The target is a NIPSNAP family protein from Gluconacetobacter.

Target sequence: MISEERKYRLVPGSMAEFISLYKAEGYPIISRYATLVGCWTHESGVLNTISFIWSYDSFVERDRQRQLLAANPQWQDFNRKIIGFITFQESIFLKSISLS

Starting nanobody, numbered sequentially along its chain: QVQLVESGGGLVQAGDSLRLSCAASGRTISDFTMAWFRQAPGKEREFVAAILIPDGRTYYADSVRGRFTISKDNAKNTVNLRMNSLKSEDTAIYYCAASFDMIAGGYLSESLVDYWGQGTQVTVSS

Predicted complex (target, then binder):
């Protein structure tokens, strides 16, 4: 199992609309291809920033699912709506560790 | 799953033009945002140009805008970078890149690249 953090820095003032669109349109689409671990707004550091953490069974499965997601016309339409809010985006892969 | 192989690099003089090509195999490039990055000696790899899914819009780093042109040929499964008015500061290894993601902020973050080529050397002498 692998996790991917996707960090989005947004145009100031756009967070509420971004979240509203993602909740109404984006999440119902992407949740068919990936499991949401969590979603957070950044309350310190670089402001106007939101992070999603997604999980997949493997890197191979992520590759397959991301390909299917990218080809989905509804996902393409959703991305056209939100891409203008984003000033910076980043992806970081994470592996869980056990502390128990 | 996707292999990217660059070609067309070489030694040229300042002011010359050069055309790089990136051949993709394993999958069609029509499903990807395709991009070029470059790395000059002693520097970090930097974004040069990209062509997006879904609409084919192009983006360029400020240092190359007006001089470089990115295009893709879905029938040949290739991405090209035409480089005009080359300068000594364009000397670098040029990498082809593919991403499942759209570009935001006018560039493709290196962290969003899903597949890299091996690179081709471009050297511009005065």
């Amino acid at each position: 199992m692998i996790s991917e953090e996707r960090k989005y820095r947004l145009v100031p003032g756009s967070m509420a609309e971004f979240i509203s669109l993602y909740k109404a349109e984006g999440y119902p689409i992407i949740s068919r291809y990936a499991t949401l671990v969590g979603c957070w707004t950044h309350e310190s550091g670089v402001l106007n920033t939101i992070s999603f953490i997604w999980s997949y069974d493997s890197f191979v499965e992520r590759d397959r699912q991301r390909q299917l997601l990218a080809a989905n016309p509804q996902w393409q339409d959703f991305n056209r709506k939100i891409i203008g809010f984003i000033t910076f985006q980043e992806s970081i892969f994470l592996k869980s560790i056990s502390l128990s | 799953q996707v292999q990217l192989v660059e070609s067309g690099g070489g030694l040229v003089q300042a002011g010359d033009s050069l055309r790089l090509s990136c051949a993709a195999s394993g999958r069609t490039i029509s499903d990807f945002t395709m991009a070029w990055f470059r790395q000059a000696p002693g520097k970090e790899r930097e974004f040069v140009a990209a062509i997006l899914i879904p609409d084919g819009r192009t983006y360029y780093a400020d240092s190359v805008r007006g001089r470089f042109t990115i295009s893709k040929d879905n029938a040949k499964n290739t991405v090209n970078l035409r480089m005009n008015s080359l300068k000594s500061e364009d000397t670098a290894i040029y990498y082809c890149a593919a991403s499942f993601d759209m570009i935001a902020g006018g560039y493709l973050s290196e962290s969003l690249v899903d597949y890299w080529g091996q690179g081709t050397q471009v050297t511009v002498s005065s």

Nothing here is measured; every structure and every effect on binding is a computed prediction.

Q: For round 1, may I ask whether Pro54Phe + Met102Gln is bad news for the nanobody's binding?

A: No, the prediction is neither good nor bad, so the starting design remains the baseline. In CDR2, Pro54 rests against target Arg80, and the larger Phe also reaches Gln76 and Asn79 on the same helix. In CDR3, Met102 lies against target Asn79 and makes a backbone hydrogen bond to target Gln89, contacts that Gln trades for one with target Ile83. A gain may offset a loss, or neither mutation may matter much.

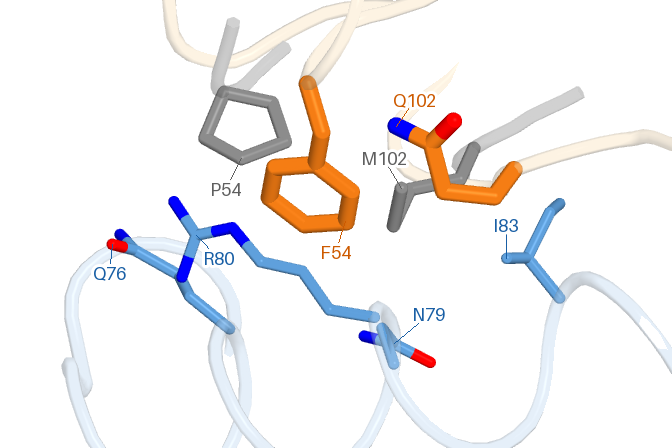
Met102Gln and Pro54Phe, with old side chains in gray, new ones in orange, and target Gln76, Asn79, Arg80 and Ile83 in blue. These views use one predicted model apiece and draw its polar contacts as dashes; some don't hold up in repeat predictions, and the text doesn't count them.

Q: In round 2, does Phe100Glu + Ser111Pro weaken or strengthen binding?

A: It weakens predicted binding greatly, and the nanobody can no longer be placed reliably. In the baseline, Phe100 covers target Arg66, Gln67 and Ala70, while Ser111 hydrogen-bonds to the backbone of target Ser91. Glu replaces an aromatic face with a charge, and Pro has no hydroxyl to offer, so either could be responsible.

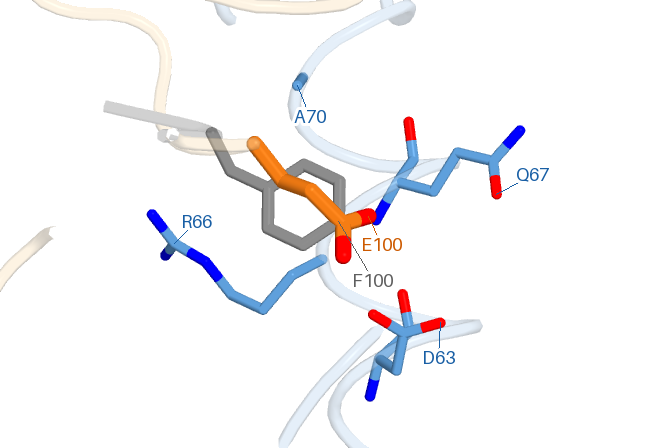
Phe100Glu, overlaid on the baseline pose, with target Asp63, Arg66, Gln67 and Ala70.

Q: So if I introduce Arg27Leu + Asp101Thr in round 3, does binding go down?

A: Yes, it is predicted to drop steeply, leaving the pose uncertain. The baseline's Arg27 hydrogen-bonds to target Gln67, and its Asp101 forms salt bridges with target Arg6 and Arg66. Neither replacement can do the same job, though their effects cannot be separated here.

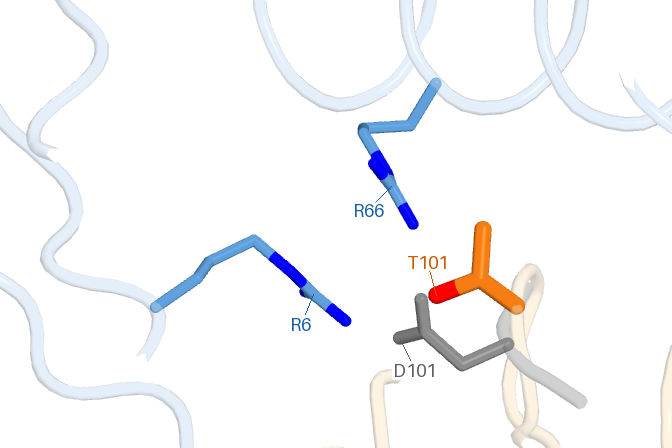
Asp101Thr, overlaid on the baseline pose, with target Arg6 and Arg66.

Q: For round 4, would you mind telling me whether Phe32Tyr is bad news for binding?

A: It is neither good nor bad in the model, and the baseline stays. Phe32, in CDR1, has no stable contact with the target. Tyr adds a hydroxyl but only grazes target Gln67, apparently too little to matter.

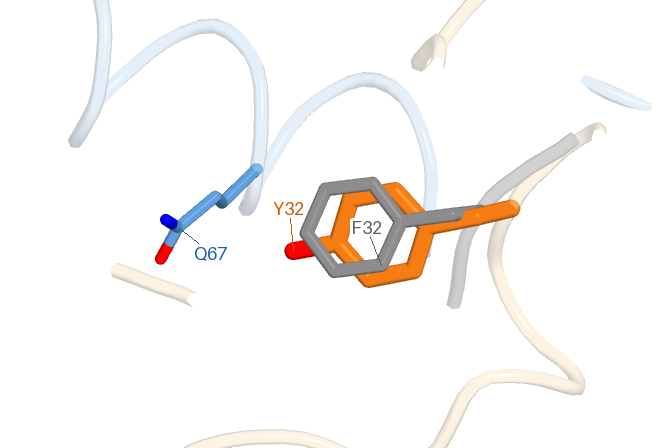
Phe32Tyr with target Gln67.

Q: Does Arg27Ser, in round 5, weaken or strengthen binding?

A: It weakens predicted binding and is dropped. The long Arg in CDR1 lies along target Gln67 and hydrogen-bonds to it, whereas Ser hardly gets there. Other contacts shift too: binder Asp31 settles against target Ala70 and Ala71, while binder Phe100 leaves target Ala70 and binder Tyr107 leaves target Phe88. Reach and hydrogen bonding both seem useful at position 27.

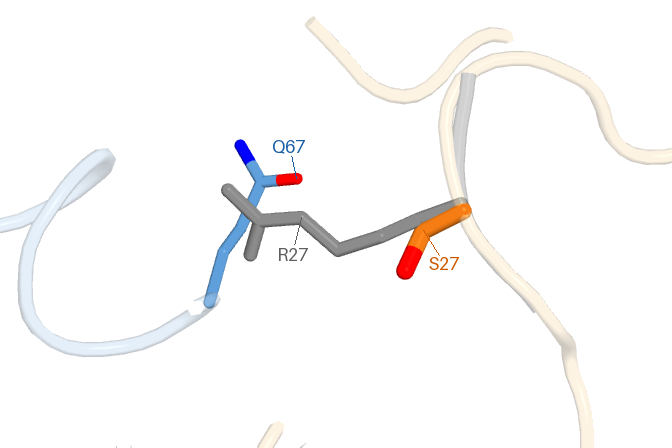
Arg27Ser with target Gln67, the old binder overlaid on the new pose.

Q: So if I introduce Asp31Asn + Leu52Asn in round 6, does binding go down?

A: No, predicted binding goes up, and this becomes the baseline. Asp31 has no lasting target contact, but Asn sits against target Ala70 and Ala71 and hydrogen-bonds to target Gln76. A neutral amide can donate hydrogen bonds and should tolerate nearby methyl groups better than a carboxylate. Binder position 52 makes no consistent contact before or after, though it could contribute indirectly.

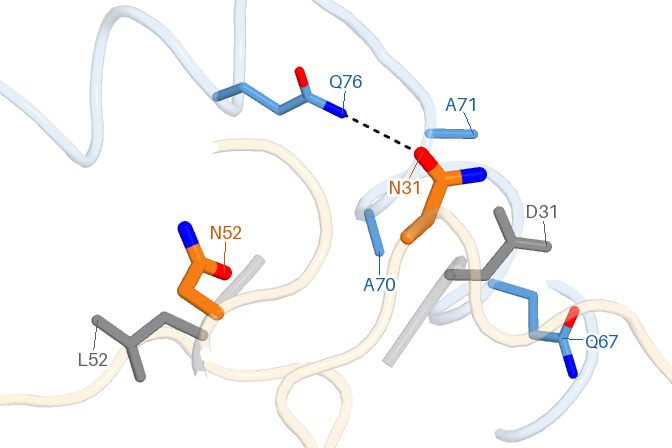
Asp31Asn and Leu52Asn with target Gln67, Ala70, Ala71 and Gln76.

Q: For round 7, may I ask whether Leu112His is bad news for binding?

A: Yes, the prediction is very bad news, with no dependable pose. Leu112, in CDR3, lies across a target strand at Gln89, Glu90 and Ser91. Even polar residues offer carbon surface to cover, and a flat, polar His probably fits it less well than branched Leu.

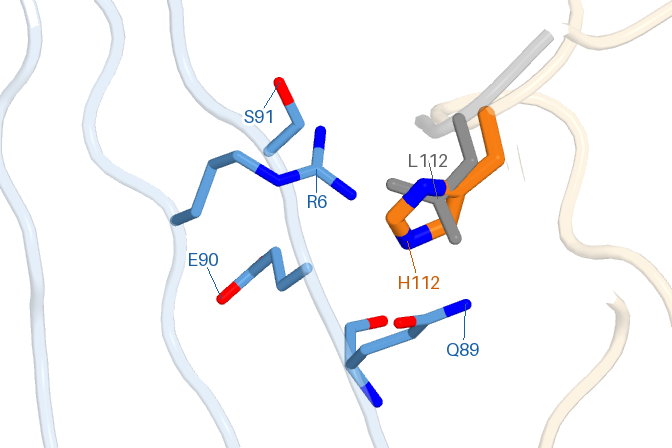
Leu112His with target Arg6, Gln89, Glu90 and Ser91.

Q: In round 8, does Phe32Tyr + Leu112Ser weaken or strengthen binding?

A: It weakens modelled binding sharply. Tyr32 turns a faint contact with target Gln67 into a hydrogen bond, but Ser112 only skims target Gln89 and Glu90, where Leu fits closely. Since Phe32Tyr alone is neutral in round 4, losing Leu is the likelier cause.

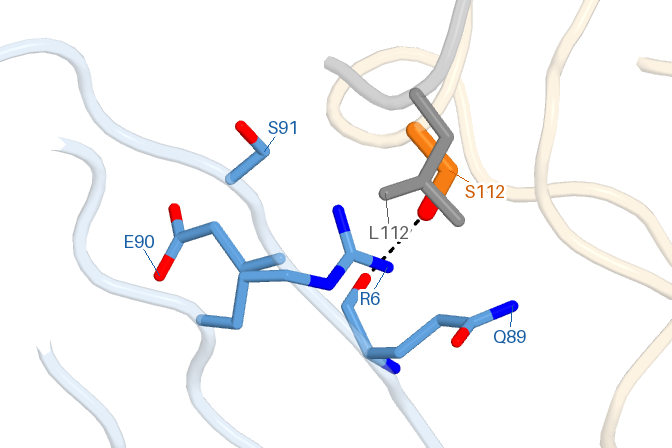
Leu112Ser with target Arg6, Gln89, Glu90 and Ser91.

Q: So if I introduce Phe100Val + Asp101Glu in round 9, does binding go down?

A: Yes, computed binding falls a long way, and no trustworthy pose emerges. Val is hydrophobic but lacks the ring that Phe100 sets against target Arg66 and Gln67. Glu keeps the charge that pairs Asp101 with target Arg6 and Arg66 but holds it farther out. Shape seems to matter at one or both positions.

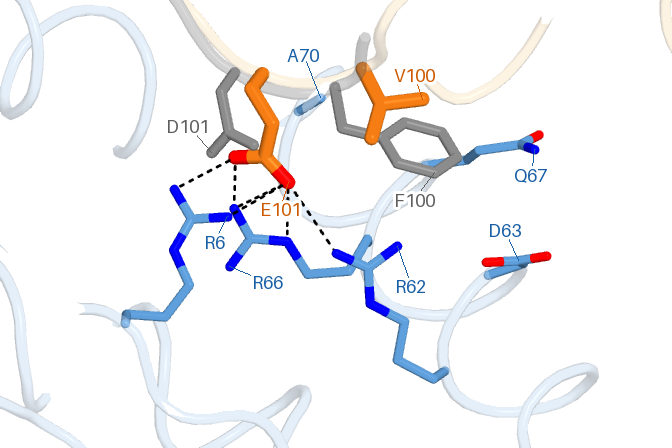
Phe100Val and Asp101Glu with target Arg6, Arg66, Gln67 and Ala70.

Q: For round 10, I would like to ask: is Tyr115Trp bad news for binding?

A: Yes, it is bad news in the prediction. Tyr115 hydrogen-bonds to target Asp63, which Trp merely brushes, probably because it lacks the well-placed hydroxyl. Binder Asp114 also ends up near target Asp63, where the like charges may repel.

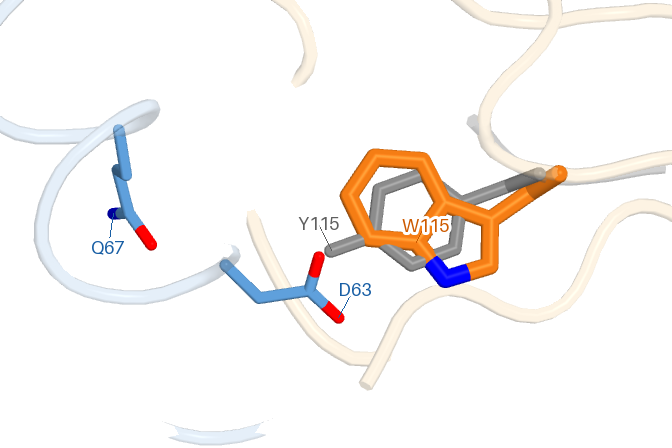
Tyr115Trp with target Asp63 and Gln67.

Q: Does Leu112Ala, in round 11, weaken or strengthen binding?

A: It weakens predicted binding severely. Ala keeps none of Leu's contact with target Gln89, Glu90 and Ser91. Being nonpolar is apparently not enough without the length to reach the strand.

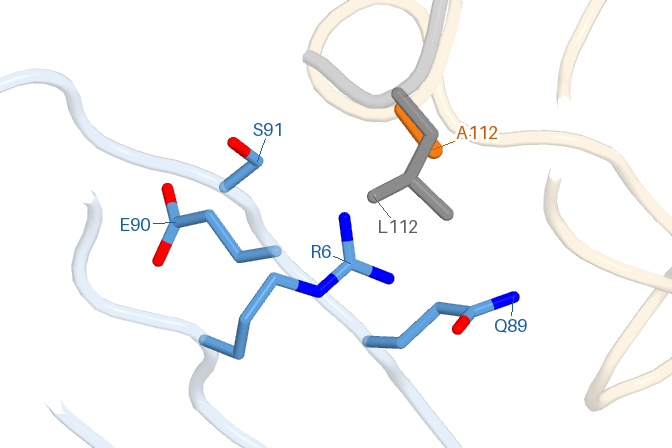
Leu112Ala with target Arg6, Gln89, Glu90 and Ser91.

Q: So if I introduce Ile103Pro in round 12, does binding go down?

A: No, it is predicted to go up, and Pro103 joins the baseline. Ile only grazes target Ile83, and Pro just brushes target Ile83 and Gln89, so direct contact explains little. Nearby, however, binder Met102 now meets target Ile83, and binder Ser109 hydrogen-bonds to the backbone of target Gln89. Proline restricts its own backbone and may hold CDR3 in a helpful shape.

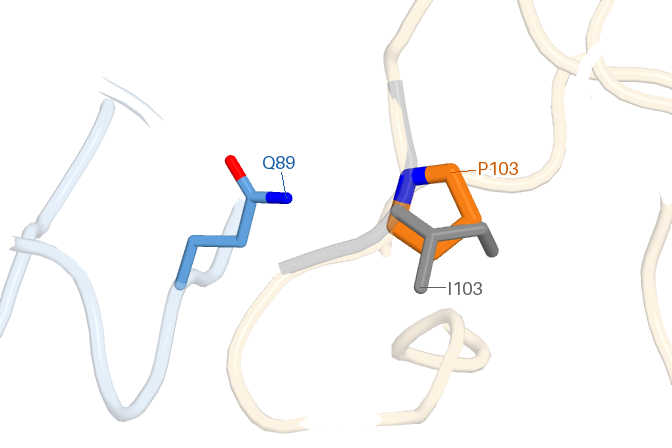
Ile103Pro with target Gln89.

Q: For round 13, may I ask whether Tyr107Asp + Leu112Tyr is bad news for binding?

A: Yes, predicted binding is far worse, and the nanobody's placement is unresolved. The baseline's Tyr107 has only glancing contact with target Thr87 and Phe88, while its Leu112 fits against target Gln89 through Ser91. A bulky Tyr may crowd that sensitive spot, though the new charge at 107 could hurt too.

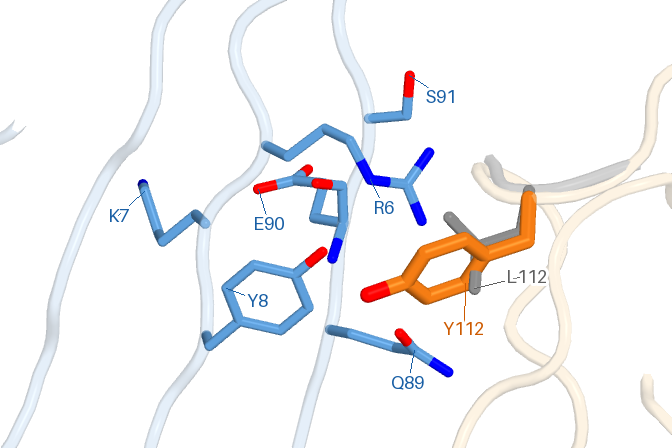
Leu112Tyr, overlaid on the baseline pose, with target Arg6, Lys7, Tyr8, Gln89, Glu90 and Ser91.

Q: In round 14, does Phe32Tyr + Thr33Ser + Pro54Phe weaken or strengthen binding?

A: It strengthens predicted binding, and all three mutations enter the baseline. Where Phe32 only skims target Gln67, Tyr nestles among target Ala70, Trp75, Gln76 and Asn79 and hydrogen-bonds to the backbone of Ala70 and Gln76. Phe54 reaches target Gln76, whereas Pro has no stable contact in the preceding baseline. Binder position 33 has none either way, and binder Ser30 takes over from Asn31 against target Ala70 and Ala71.

Tyr32 brings no gain in round 4, so its new fit probably depends on the surrounding mutations. No single one can take the credit.

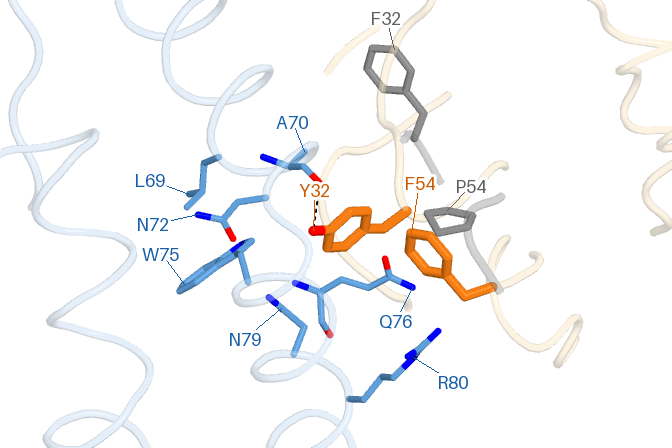
Phe32Tyr and Pro54Phe with target Ala70, Trp75, Gln76 and Asn79.

Q: So if I introduce Tyr32Trp + Phe54Met in round 15, does binding go down?

A: Yes, it drops heavily in the model. Met54 still lies against target Gln76, but Trp32 keeps only the contact with target Ala70 and loses Tyr's hydrogen bonds. That points to a poor fit for the larger ring, without clearing Met.

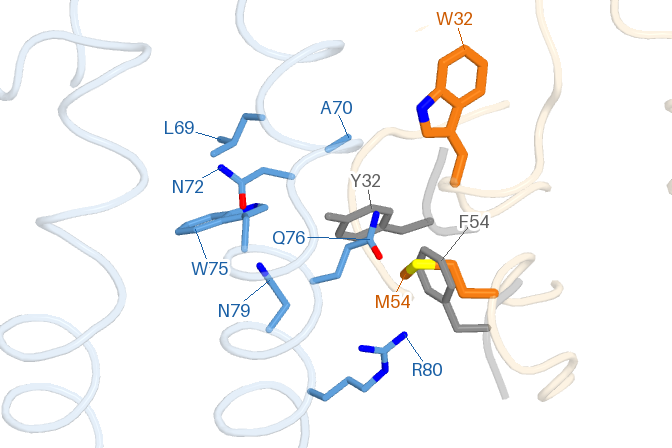
Tyr32Trp and Phe54Met with target Ala70, Trp75, Gln76 and Asn79.

Q: For round 16, would you mind telling me whether Ser111Ala is bad news for binding?

A: Yes, it is very bad news for predicted binding. Ser111 sits against target Ser91 and hydrogen-bonds to its backbone, and Ala does neither. Over in CDR1, Ser30 leaves target Ala70 and Ala71, and Tyr32 loses its hydrogen bond to target Ala70. This small hydroxyl may help seat the whole nanobody.

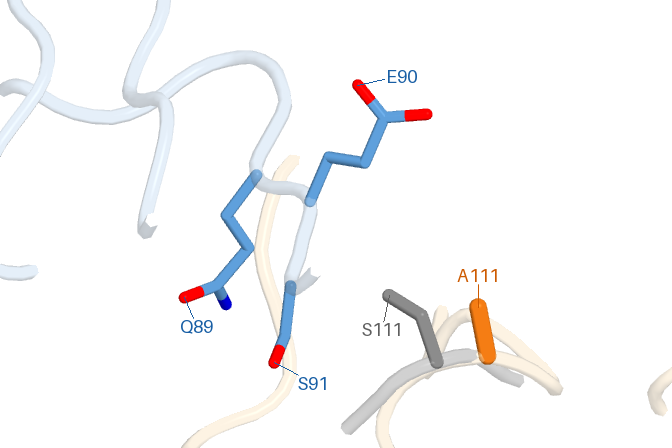
Ser111Ala with target Gln89, Glu90 and Ser91.

Q: In round 17, does Phe54Leu + Asp101Thr + Tyr107His weaken or strengthen binding?

A: It weakens computed binding greatly, with no convincing pose. In the baseline, Phe54 rests on target Gln76, Tyr107 brushes target Phe88 and Gln89, and Asp101 pairs with target Arg6 and Arg66. The lost charge is the leading suspect, but Asp101 is not changed alone here or in rounds 3 and 9.

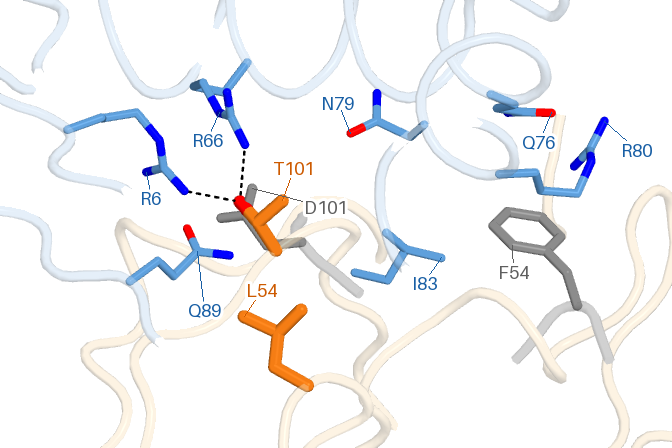
Asp101Thr and Phe54Leu with target Arg6, Arg66, Gln76 and Asn79.

Q: So if I introduce Tyr32Asn in round 18, does binding go down?

A: Yes, predicted binding drops, and Tyr stays. Asn makes only faint contact with target Ala70 and Gln76, giving up the hydrogen bonds to their backbone and the contact with target Trp75 and Asn79. It can form hydrogen bonds in principle but seems too short to make these.

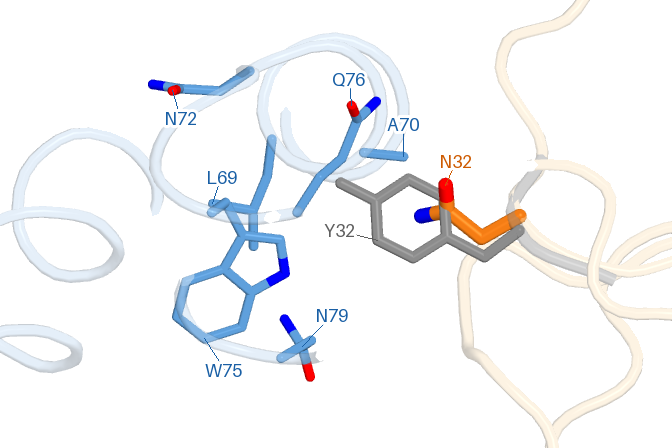
Tyr32Asn with target Ala70, Trp75, Gln76 and Asn79.

The best design is the baseline from round 14, carrying Asp31Asn + Phe32Tyr + Thr33Ser + Leu52Asn + Pro54Phe + Ile103Pro. It is predicted to bind far better than the starting nanobody, and its interface is modelled with confidence.

Final sequence: QVQLVESGGGLVQAGDSLRLSCAASGRTISNYSMAWFRQAPGKEREFVAAINIFDGRTYYADSVRGRFTISKDNAKNTVNLRMNSLKSEDTAIYYCAASFDMPAGGYLSESLVDYWGQGTQVTVSS

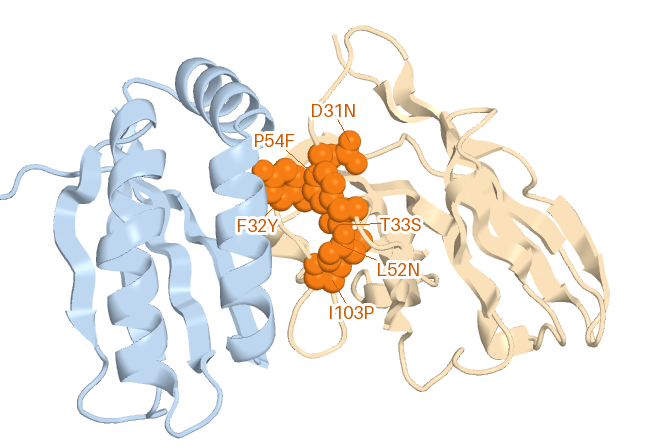
The whole final complex, with the target pale blue, the binder pale orange and side chains that differ from the start as orange spheres.

So what does this target want from a binder? Along its strand from Gln89 to Ser91, the predictions favor a small hydroxyl at binder position 111 and a branched, medium-sized hydrophobe at 112, supplied by Ser and Leu. Against the target's helices, they favor Tyr at 32 to reach the backbone of Ala70 and Gln76, Tyr at 115 to hydrogen-bond to Asp63, and a long Arg at 27, which forms a salt bridge with target Asp63 in the final design. Single mutations support each of these, as well as a proline at 103 that may shape CDR3.

With less certainty, because they only change alongside other residues, the predictions favor the binder's Asp101 against target Arg6 and Arg66, and its aromatic rings at 100 and 54. Binder Met102 and Ala104 cover target Ile83, and binder Asp114 pairs with target Arg62, though none is tested alone.

The predictions argue against shrinking Leu112 or giving it a ring, removing the hydroxyl at 111, swapping Tyr32 or Tyr115 for Trp, and disturbing the binder's Phe100 and Asp101 pair, even with replacements that look conservative.